# Substitutions in a helical minibinder against a DUF6431 protein

A tyrosine on one strand of the target stood out at this site, with a glutamine, a phenylalanine and a lysine from the starting binder gathered around it. The target was a DUF6431 domain-containing protein from Bacillota, and the binder was a 78-residue design with two helices. Every structure and binding effect here was computed, not measured.

Target sequence: MMIFYDFGLSVREYARRGKKNDFPDVDICPHCKGHIRLLRHGFYFRYAVTNNNVFSIPICRLRCPSCGKTVSIIPSFLLPYFQHTVATILIKLKHYFLYRKVIGYRQLLEFFNQRFRKNLTRIEMFFRDVGFRGVFPFNPKEKAIKLVEMLLALGKTPLLKRGIGHFPLNFMAS

Starting binder: DFDRFEDEYFDQMEQFQRRFKILYQQLRRARNSGGDRRQIRRLERQLFRLDRLAFLRDREFFRRERAYDARRGRRIII

In silico complex, binder last:
Amino acid sequence: MMIFYDFGLSVREYARRGKKNDFPDVDICPHCKGHIRLLRHGFYFRYAVTNNNVFSIPICRLRCPSCGKTVSIIPSFLLPYFQHTVATILIKLKHYFLYRKVIGYRQLLEFFNQRFRKNLTRIEMFFRDVGFRGVFPFNPKEKAIKLVEMLLALGKTPLLKRGIGHFPLNFMAS
Amino acid sequence: DFDRFEDEYFDQMEQFQRRFKILYQQLRRARNSGGDRRQIRRLERQLFRLDRLAFLRDREFFRRERAYDARRGRRIII
Repeated sequence: MMIFYDFGLSVREYARRGKKNDFPDVDICPHCKGHIRLLRHGFYFRYAVTNNNVFSIPICRLRCPSCGKTVSIIPSFLLPYFQHTVATILIKLKHYFLYRKVIGYRQLLEFFNQRFRKNLTRIEMFFRDVGFRGVFPFNPKEKAIKLVEMLLALGKTPLLKRGIGHFPLNFMAS
Repeated sequence: DFDRFEDEYFDQMEQFQRRFKILYQQLRRARNSGGDRRQIRRLERQLFRLDRLAFLRDREFFRRERAYDARRGRRIII
């Protein structure tokens, strides 16, 4: 299982600190719901890809001593399953929507675009649920631009601290 | 059973990351040297294929984890 945590760090700084990051304690198992301190269970490495760099980052693993299940602590700058960071994906989409400009390579951008557009209504509904009262553009392209800009403005906020079952951009991973 | 599947998943992740790094470095060098457009497009296609495969495999792994947890019947009283 994955839990997302806001370390309050850039990708570069998180990668530089490596295993010395301040990883959170978890006192409730997300699998069995037991009130028990999860134990350190090593690390694995994965990439966090930005527009300019590829960083190798550690993912801290925890284990519930009661049910034996493992939990991965994922930095909040990542989405489920994507190697590219949240900010990188949003920047690529923004440039594509505003300027018809492809940053990186076209097939990856089309993959991101297809998944973003597929979930546009779910992303809009998230903002309604958190209290956005403004008017979204009727034109789908203009709506997509506005939602990307709103997501970028939101991007460092602790959405995870609000008990998030429905990250608006996590719908791209479905 | 699932423990072996989990171990295989992490081993495959390491293999994909090594290949991704090699291709990424090759693409950077080709772009910086004003390289052949055909080579650049081929490298881009290969990198995309790896990104897409990594995404699909991660999603399948966690889908199987959820299915495995449900079958173990943590709510057998239900």

That tyrosine was the target's Y47. Binder helix 1 lay along it and its strand neighbours, while helix 2 met the target's Y81, F82, Y105 and F111. All substitutions below were in the binder.

## Q17K

The predicted effect of Q17K was an increase in binding. Like the glutamine, the lysine hydrogen-bonded to the target's F45 backbone and touched Y47, but it leaned against F45 instead of R46. That small rearrangement did not clearly explain the gain. This candidate became the running best.

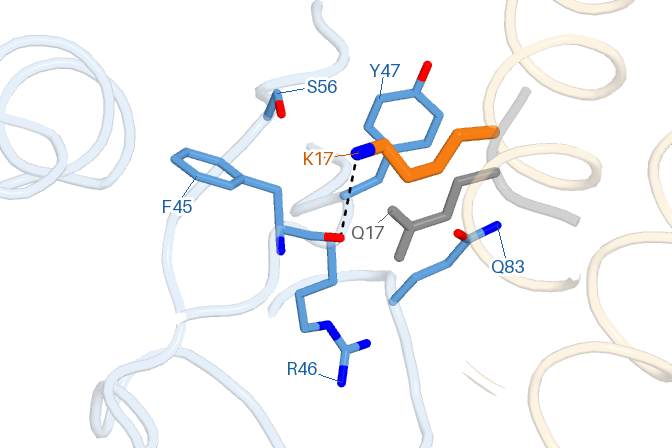
Q17K near target F45, R46 and Y47, with the old side chain gray, the new one orange and target residues blue. Each close-up shows one of several predicted models, with close polar atoms joined by dashes; a bond that most other predictions lack is treated as absent in the text.

## F20Y, E44Q and R74Y

Introduced into the running best, F20Y, E44Q and R74Y produced no net change in predicted binding. On helix 1, Y20 kept the target's Y47 and V49 but lost V54 and Q83. On helix 2, Q44 still touched target Y105, and Y74 reached H31 and C32, where the arginine had no steady partner. Gains and losses may have cancelled, and nothing was kept.

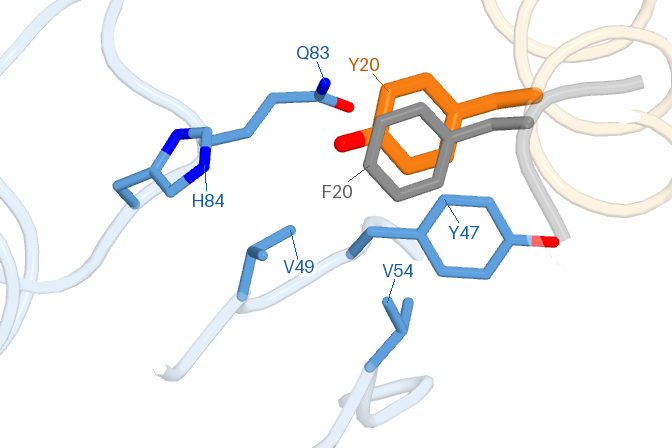
F20Y beside target Y47, V49 and V54.

## F20Y, E44Q and F55Y

What F20Y, E44Q and F55Y did to modelled binding was essentially nothing. Positions 20 and 44 behaved as before. On helix 2, Y55 stayed among the target's aromatic Y81, F82 and F111, but gave up the phenylalanine's contacts with R115 and A173. The running best was unchanged.

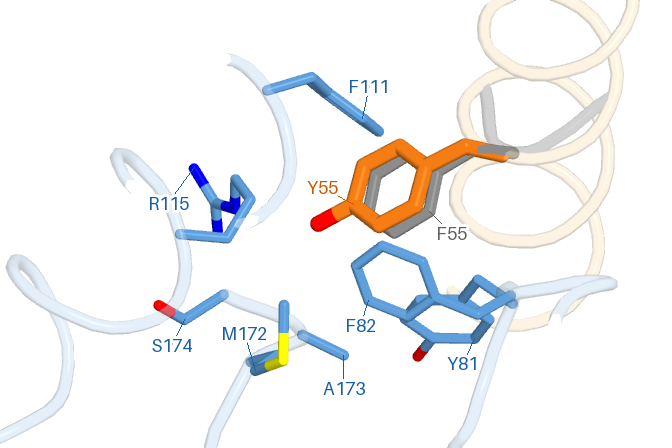
F55Y with target Y81, F82, F111, R115 and A173.

## F55Y

With F55Y alone, one would expect much weaker binding than from the running best. Target R115 and A173 again dropped out of contact, and binder Y24 and R59 lost hydrogen bonds to the target backbone at N52 and S174, respectively. The substitution was dropped. Since the previous candidate had tolerated this tyrosine, its cost seemed to depend on the rest of the binder.

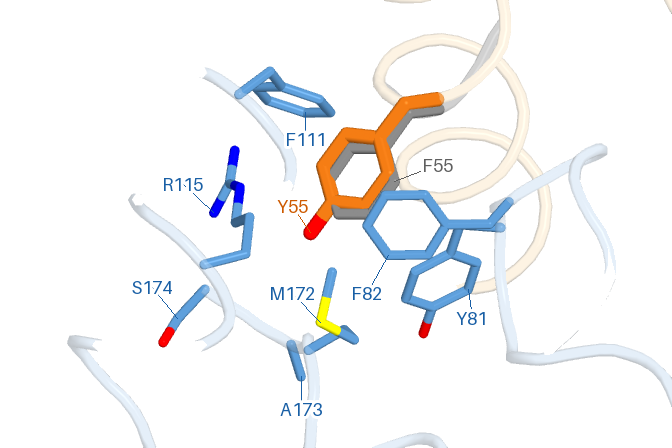
F55Y alone, near target Y81, F82 and F111.

## K17T, A54V and E65D

Predicted binding increased with K17T, A54V and E65D. T17 hydrogen-bonded to the target backbone at both F45 and Y47, a plausible fit for a short hydroxyl side chain beside a strand. On helix 2, binder V54 reached target Y47 and Q83, where alanine had made no steady contact. D65 traded a hydrogen bond with the target's M1 backbone for a salt bridge to K69.

The binder also shifted, so no single substitution could take the credit. All three entered the running best.

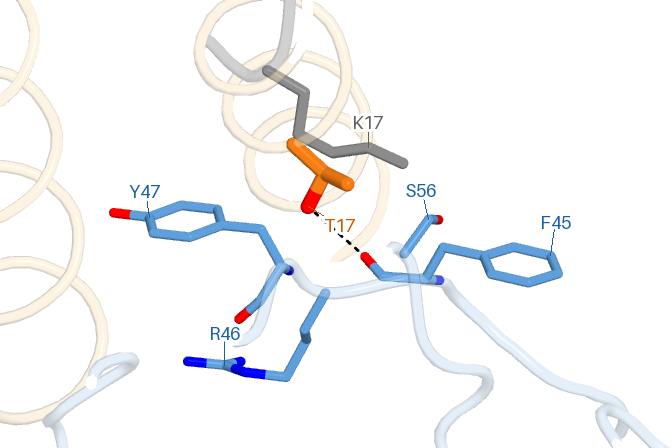
K17T beside target F45, R46, Y47 and S56.

## E14N, F55Y, F62Y and R64Q

Together, E14N, F55Y, F62Y and R64Q produced a gain in computed binding. N14 preserved the glutamate's contacts with target Y44 and the F45 backbone. Y62 kept target M1 and M2 but lost Y81, and position 64 had no steady partner before or after. The binder moved again, and its R59 no longer sat near the like-charged target R115.

Y55 retained the same aromatic neighbours as F55, which by then had already lost target R115 and A173, so the tyrosine perhaps had less to give up. All four substitutions were carried forward.

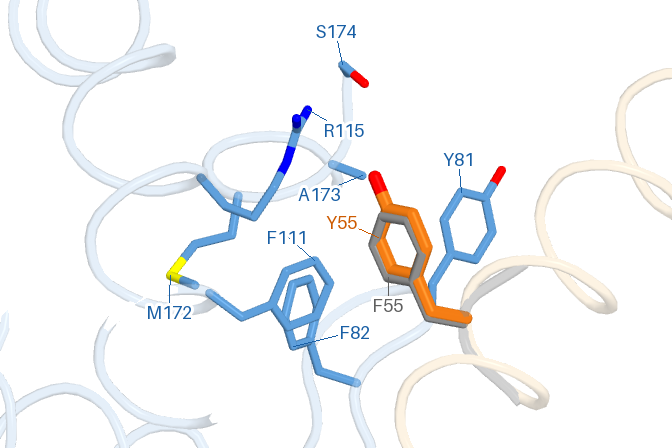
F55Y among target Y81, F82 and F111.

## F16L

F16L left modelled binding essentially where it was. Both side chains only grazed target Y47 from helix 1, so there was probably little at stake. F16 stayed.

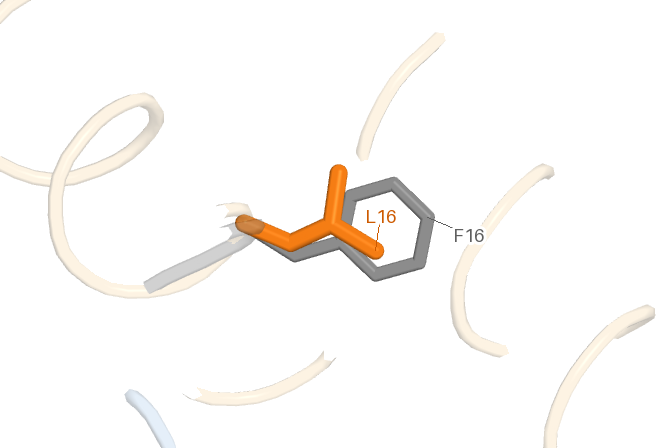
F16L, with no target residue close enough to be drawn.

## F2K, F16T, T17I and E44A

One would expect the variant with F2K, F16T, T17I and E44A to bind far more weakly. Isoleucine has no hydroxyl, and I17 lost the threonine's hydrogen bonds to the target strand. K2 put a positive charge near target K69 and largely lost the contact F2 had made there. T16 had no steady partner, while A44 still touched target Y105. Positions 17 and 2 were the likeliest causes, though neither was isolated. The candidate was set aside.

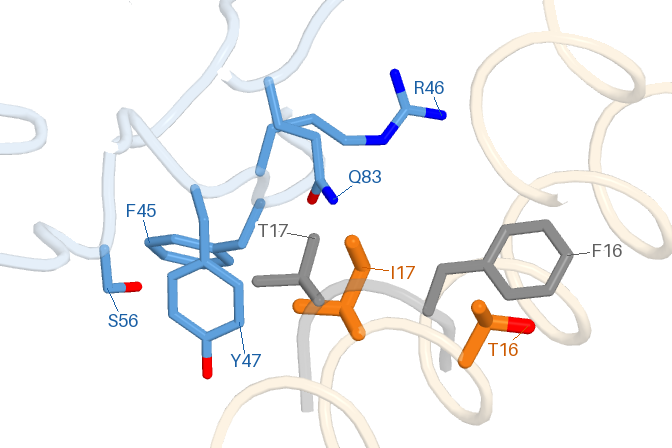
T17I and F16T near target F45, R46 and Y47.

## F20Y, E44Q and R52V

For F20Y, E44Q and R52V, the predicted change in binding was negligible. Y20 and Q44 kept their predecessors' partners. On helix 2, V52 lost the arginine's contact with target F111, while binder Y55 gained a hydrogen bond to the target's S174 backbone. The running best stood.

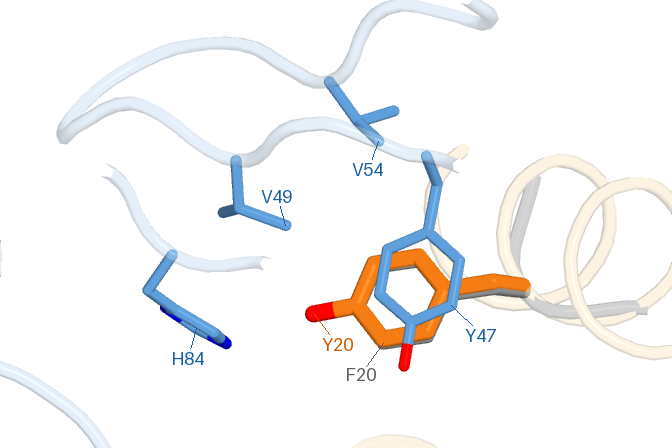
F20Y next to target Y47, V49 and V54.

## N14L, E44R, Y55Q and R72H

Introducing N14L, E44R, Y55Q and R72H produced a large loss in predicted binding. The complex could not be placed reliably, so the new contacts were unknown. The original residues had touched target Y44 and F45 (N14), Y105 (E44), the aromatic cluster (Y55) and C67 (R72). Removing the ring at 55 or the polar group at 14 could have mattered, but that was only a guess. None was kept.

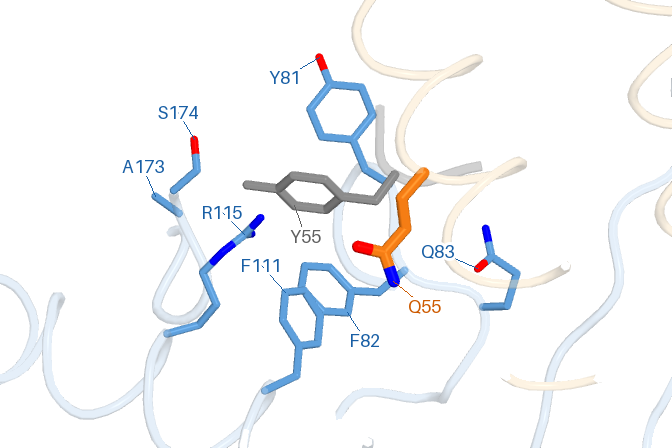
Y55Q with target Y81, F82 and F111.

## M13Y, T17M, D69I and R72V

M13Y, T17M, D69I and R72V sharply reduced modelled binding, and the binder shifted. On helix 1, Y13 left target Y44 for R46 and the Y47 backbone, and M17 lacked the threonine's hydrogen bonds. On helix 2, I69 lost the aspartate's hydrogen bond to target H31 and salt bridge to K69, touching L169 instead. V72 lost target C67. The missing polar links had probably helped hold the binder in place. This candidate was discarded.

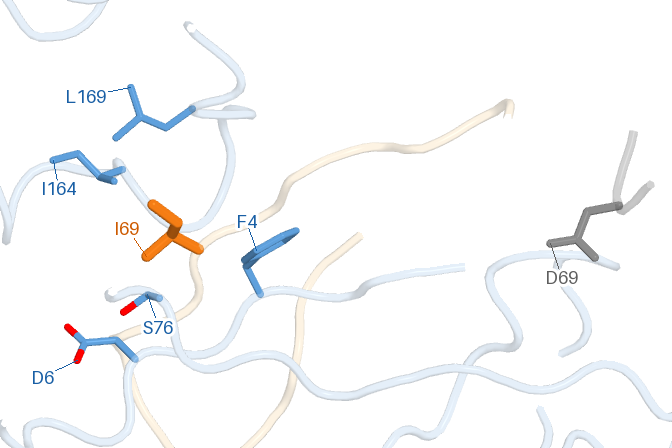
D69I near target F4, I164 and L169, with the old binder laid onto the new pose.

## F2W, F48E and Y68F

One would expect F2W, F48E and Y68F to give binding about as tight as the running best's. W2 and F68 both remained against target K69. On helix 2, E48 gave up the phenylalanine's contacts with target Q107, L108 and F111, but stayed beside Y105 and hydrogen-bonded to its backbone. The contacts did not fully explain why losing that ring was tolerated. Nothing was carried forward.

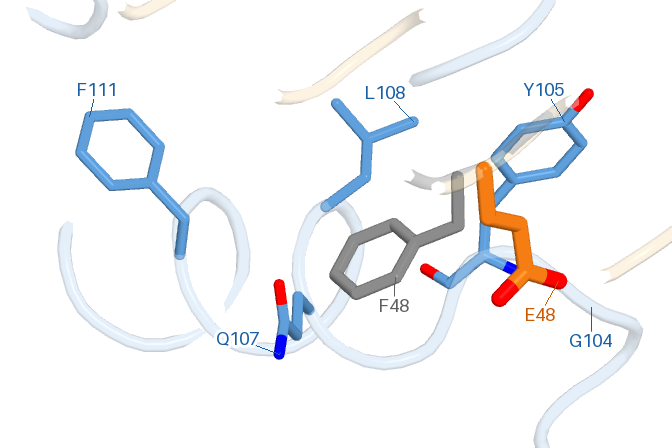
F48E near target Y105, Q107, L108 and F111.

## N14D, F20Y, Y24H and D58Y

Predicted binding fell steeply with N14D, F20Y, Y24H and D58Y. On helix 2, Y58 gained a hydrogen bond to target Y44 but gave up the aspartate's salt bridge with R46. On helix 1, H24 lost the tyrosine's hydrogen bonds to the target's N52 and N53 backbone, and D14 lost contact with Y44. Y20 kept the same partners and had been tolerated earlier, which pointed toward the other three. The running best stayed.

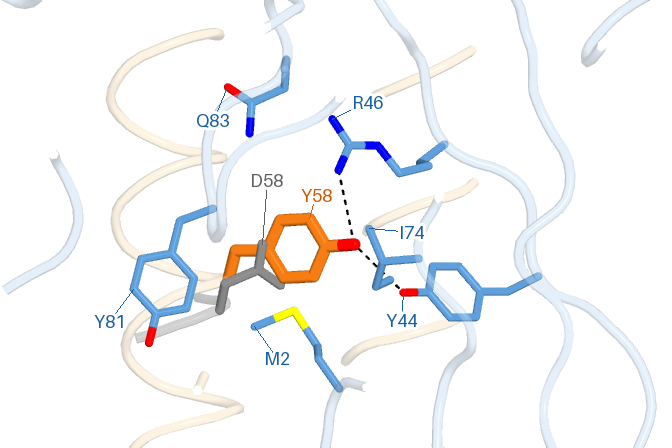
D58Y beside target Y44, R46 and Y81.

## F10A, R28S, V54N and D58Y

Added to the running best, F10A, R28S, V54N and D58Y produced a large computed loss in binding, along with a change in position. On helix 1, A10 kept target Y44 but no longer reached R61 or T70, and S28 lost the arginine's hydrogen bond to N53. Binder N54 still touched target Y47 and now hydrogen-bonded to Q83. Y58 replaced the salt bridge to target R46 with a hydrogen bond. Both D58Y candidates thus fared badly, suggesting that the charge mattered, though it was never tested alone. These substitutions were dropped.

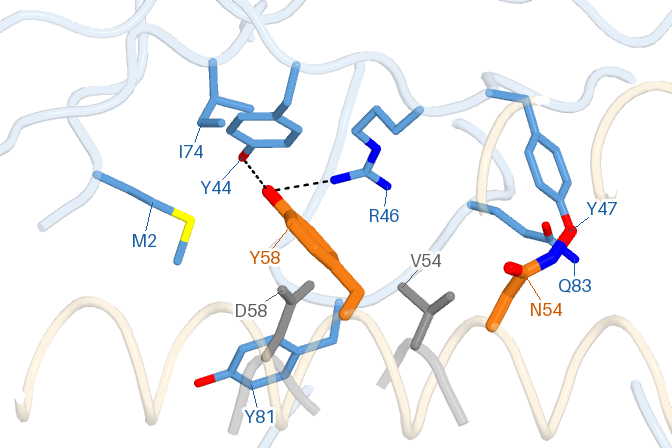
D58Y and V54N near target R46, Y47, Y81 and Q83.

## Y24S, D51F and R52M

Y24S, D51F and R52M reduced modelled binding. On helix 2, F51 reached into a largely hydrophobic patch including target F82, L108, F111 and F112, but lost the aspartate's hydrogen bonds to Y47 and H84. S24 lost the tyrosine's bonds to the target loop and only brushed V54, while M52 kept F111. The added packing apparently did not repay the lost interactions, and the candidate was not kept.

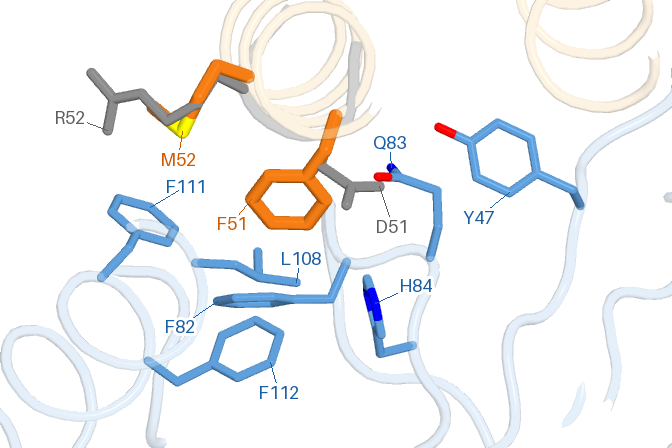
D51F and R52M near target F82, H84, L108 and F111.

## The final design

The overall best was the candidate that added E14N, F55Y, F62Y and R64Q, on top of T17, V54 and D65. It was predicted to bind far better than the start, with a confidently modelled interface.

Final binder: DFDRFEDEYFDQMNQFTRRFKILYQQLRRARNSGGDRRQIRRLERQLFRLDRLVYLRDREFYRQDRAYDARRGRRIII

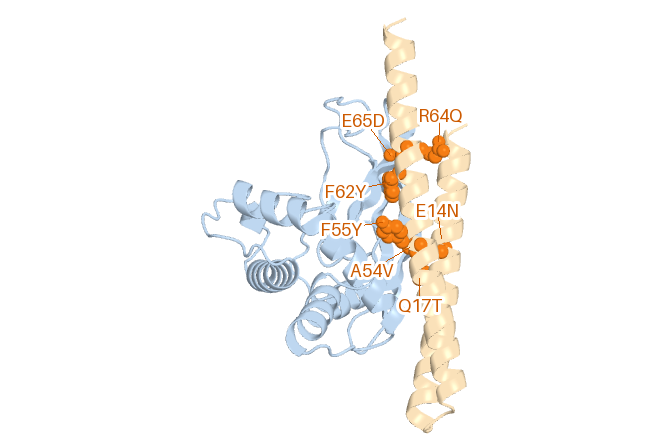
The whole final complex, with the target pale blue, the binder pale orange and side chains that differ from the start as orange spheres.

## What this target wants from a binder

On helix 1, the predictions favored a hydrogen-bonding side chain at 17, such as threonine, against the target's F45–Y47 backbone. Around it, they favored F10 and M13 against target Y44, N14 by F45, an aromatic ring at 20 and Y24 at the N52–N53 loop.

On helix 2, they favored valine at 54 and a ring at 55 facing target Y81, F82 and F111, with tyrosine's merit depending on context. Aspartates suited 51 (by target Y47 and H84), 58 (by R46), and 65 and 69 (by K69). Positions 16, 44 and 48 looked more forgiving.

The predictions argued against hydrophobic residues at 17, shrinking F10 or Y24, and trading the aspartates at 51, 58 or 69 for bulky uncharged side chains. Most of this came from combined substitutions, so the individual preferences remained inferences.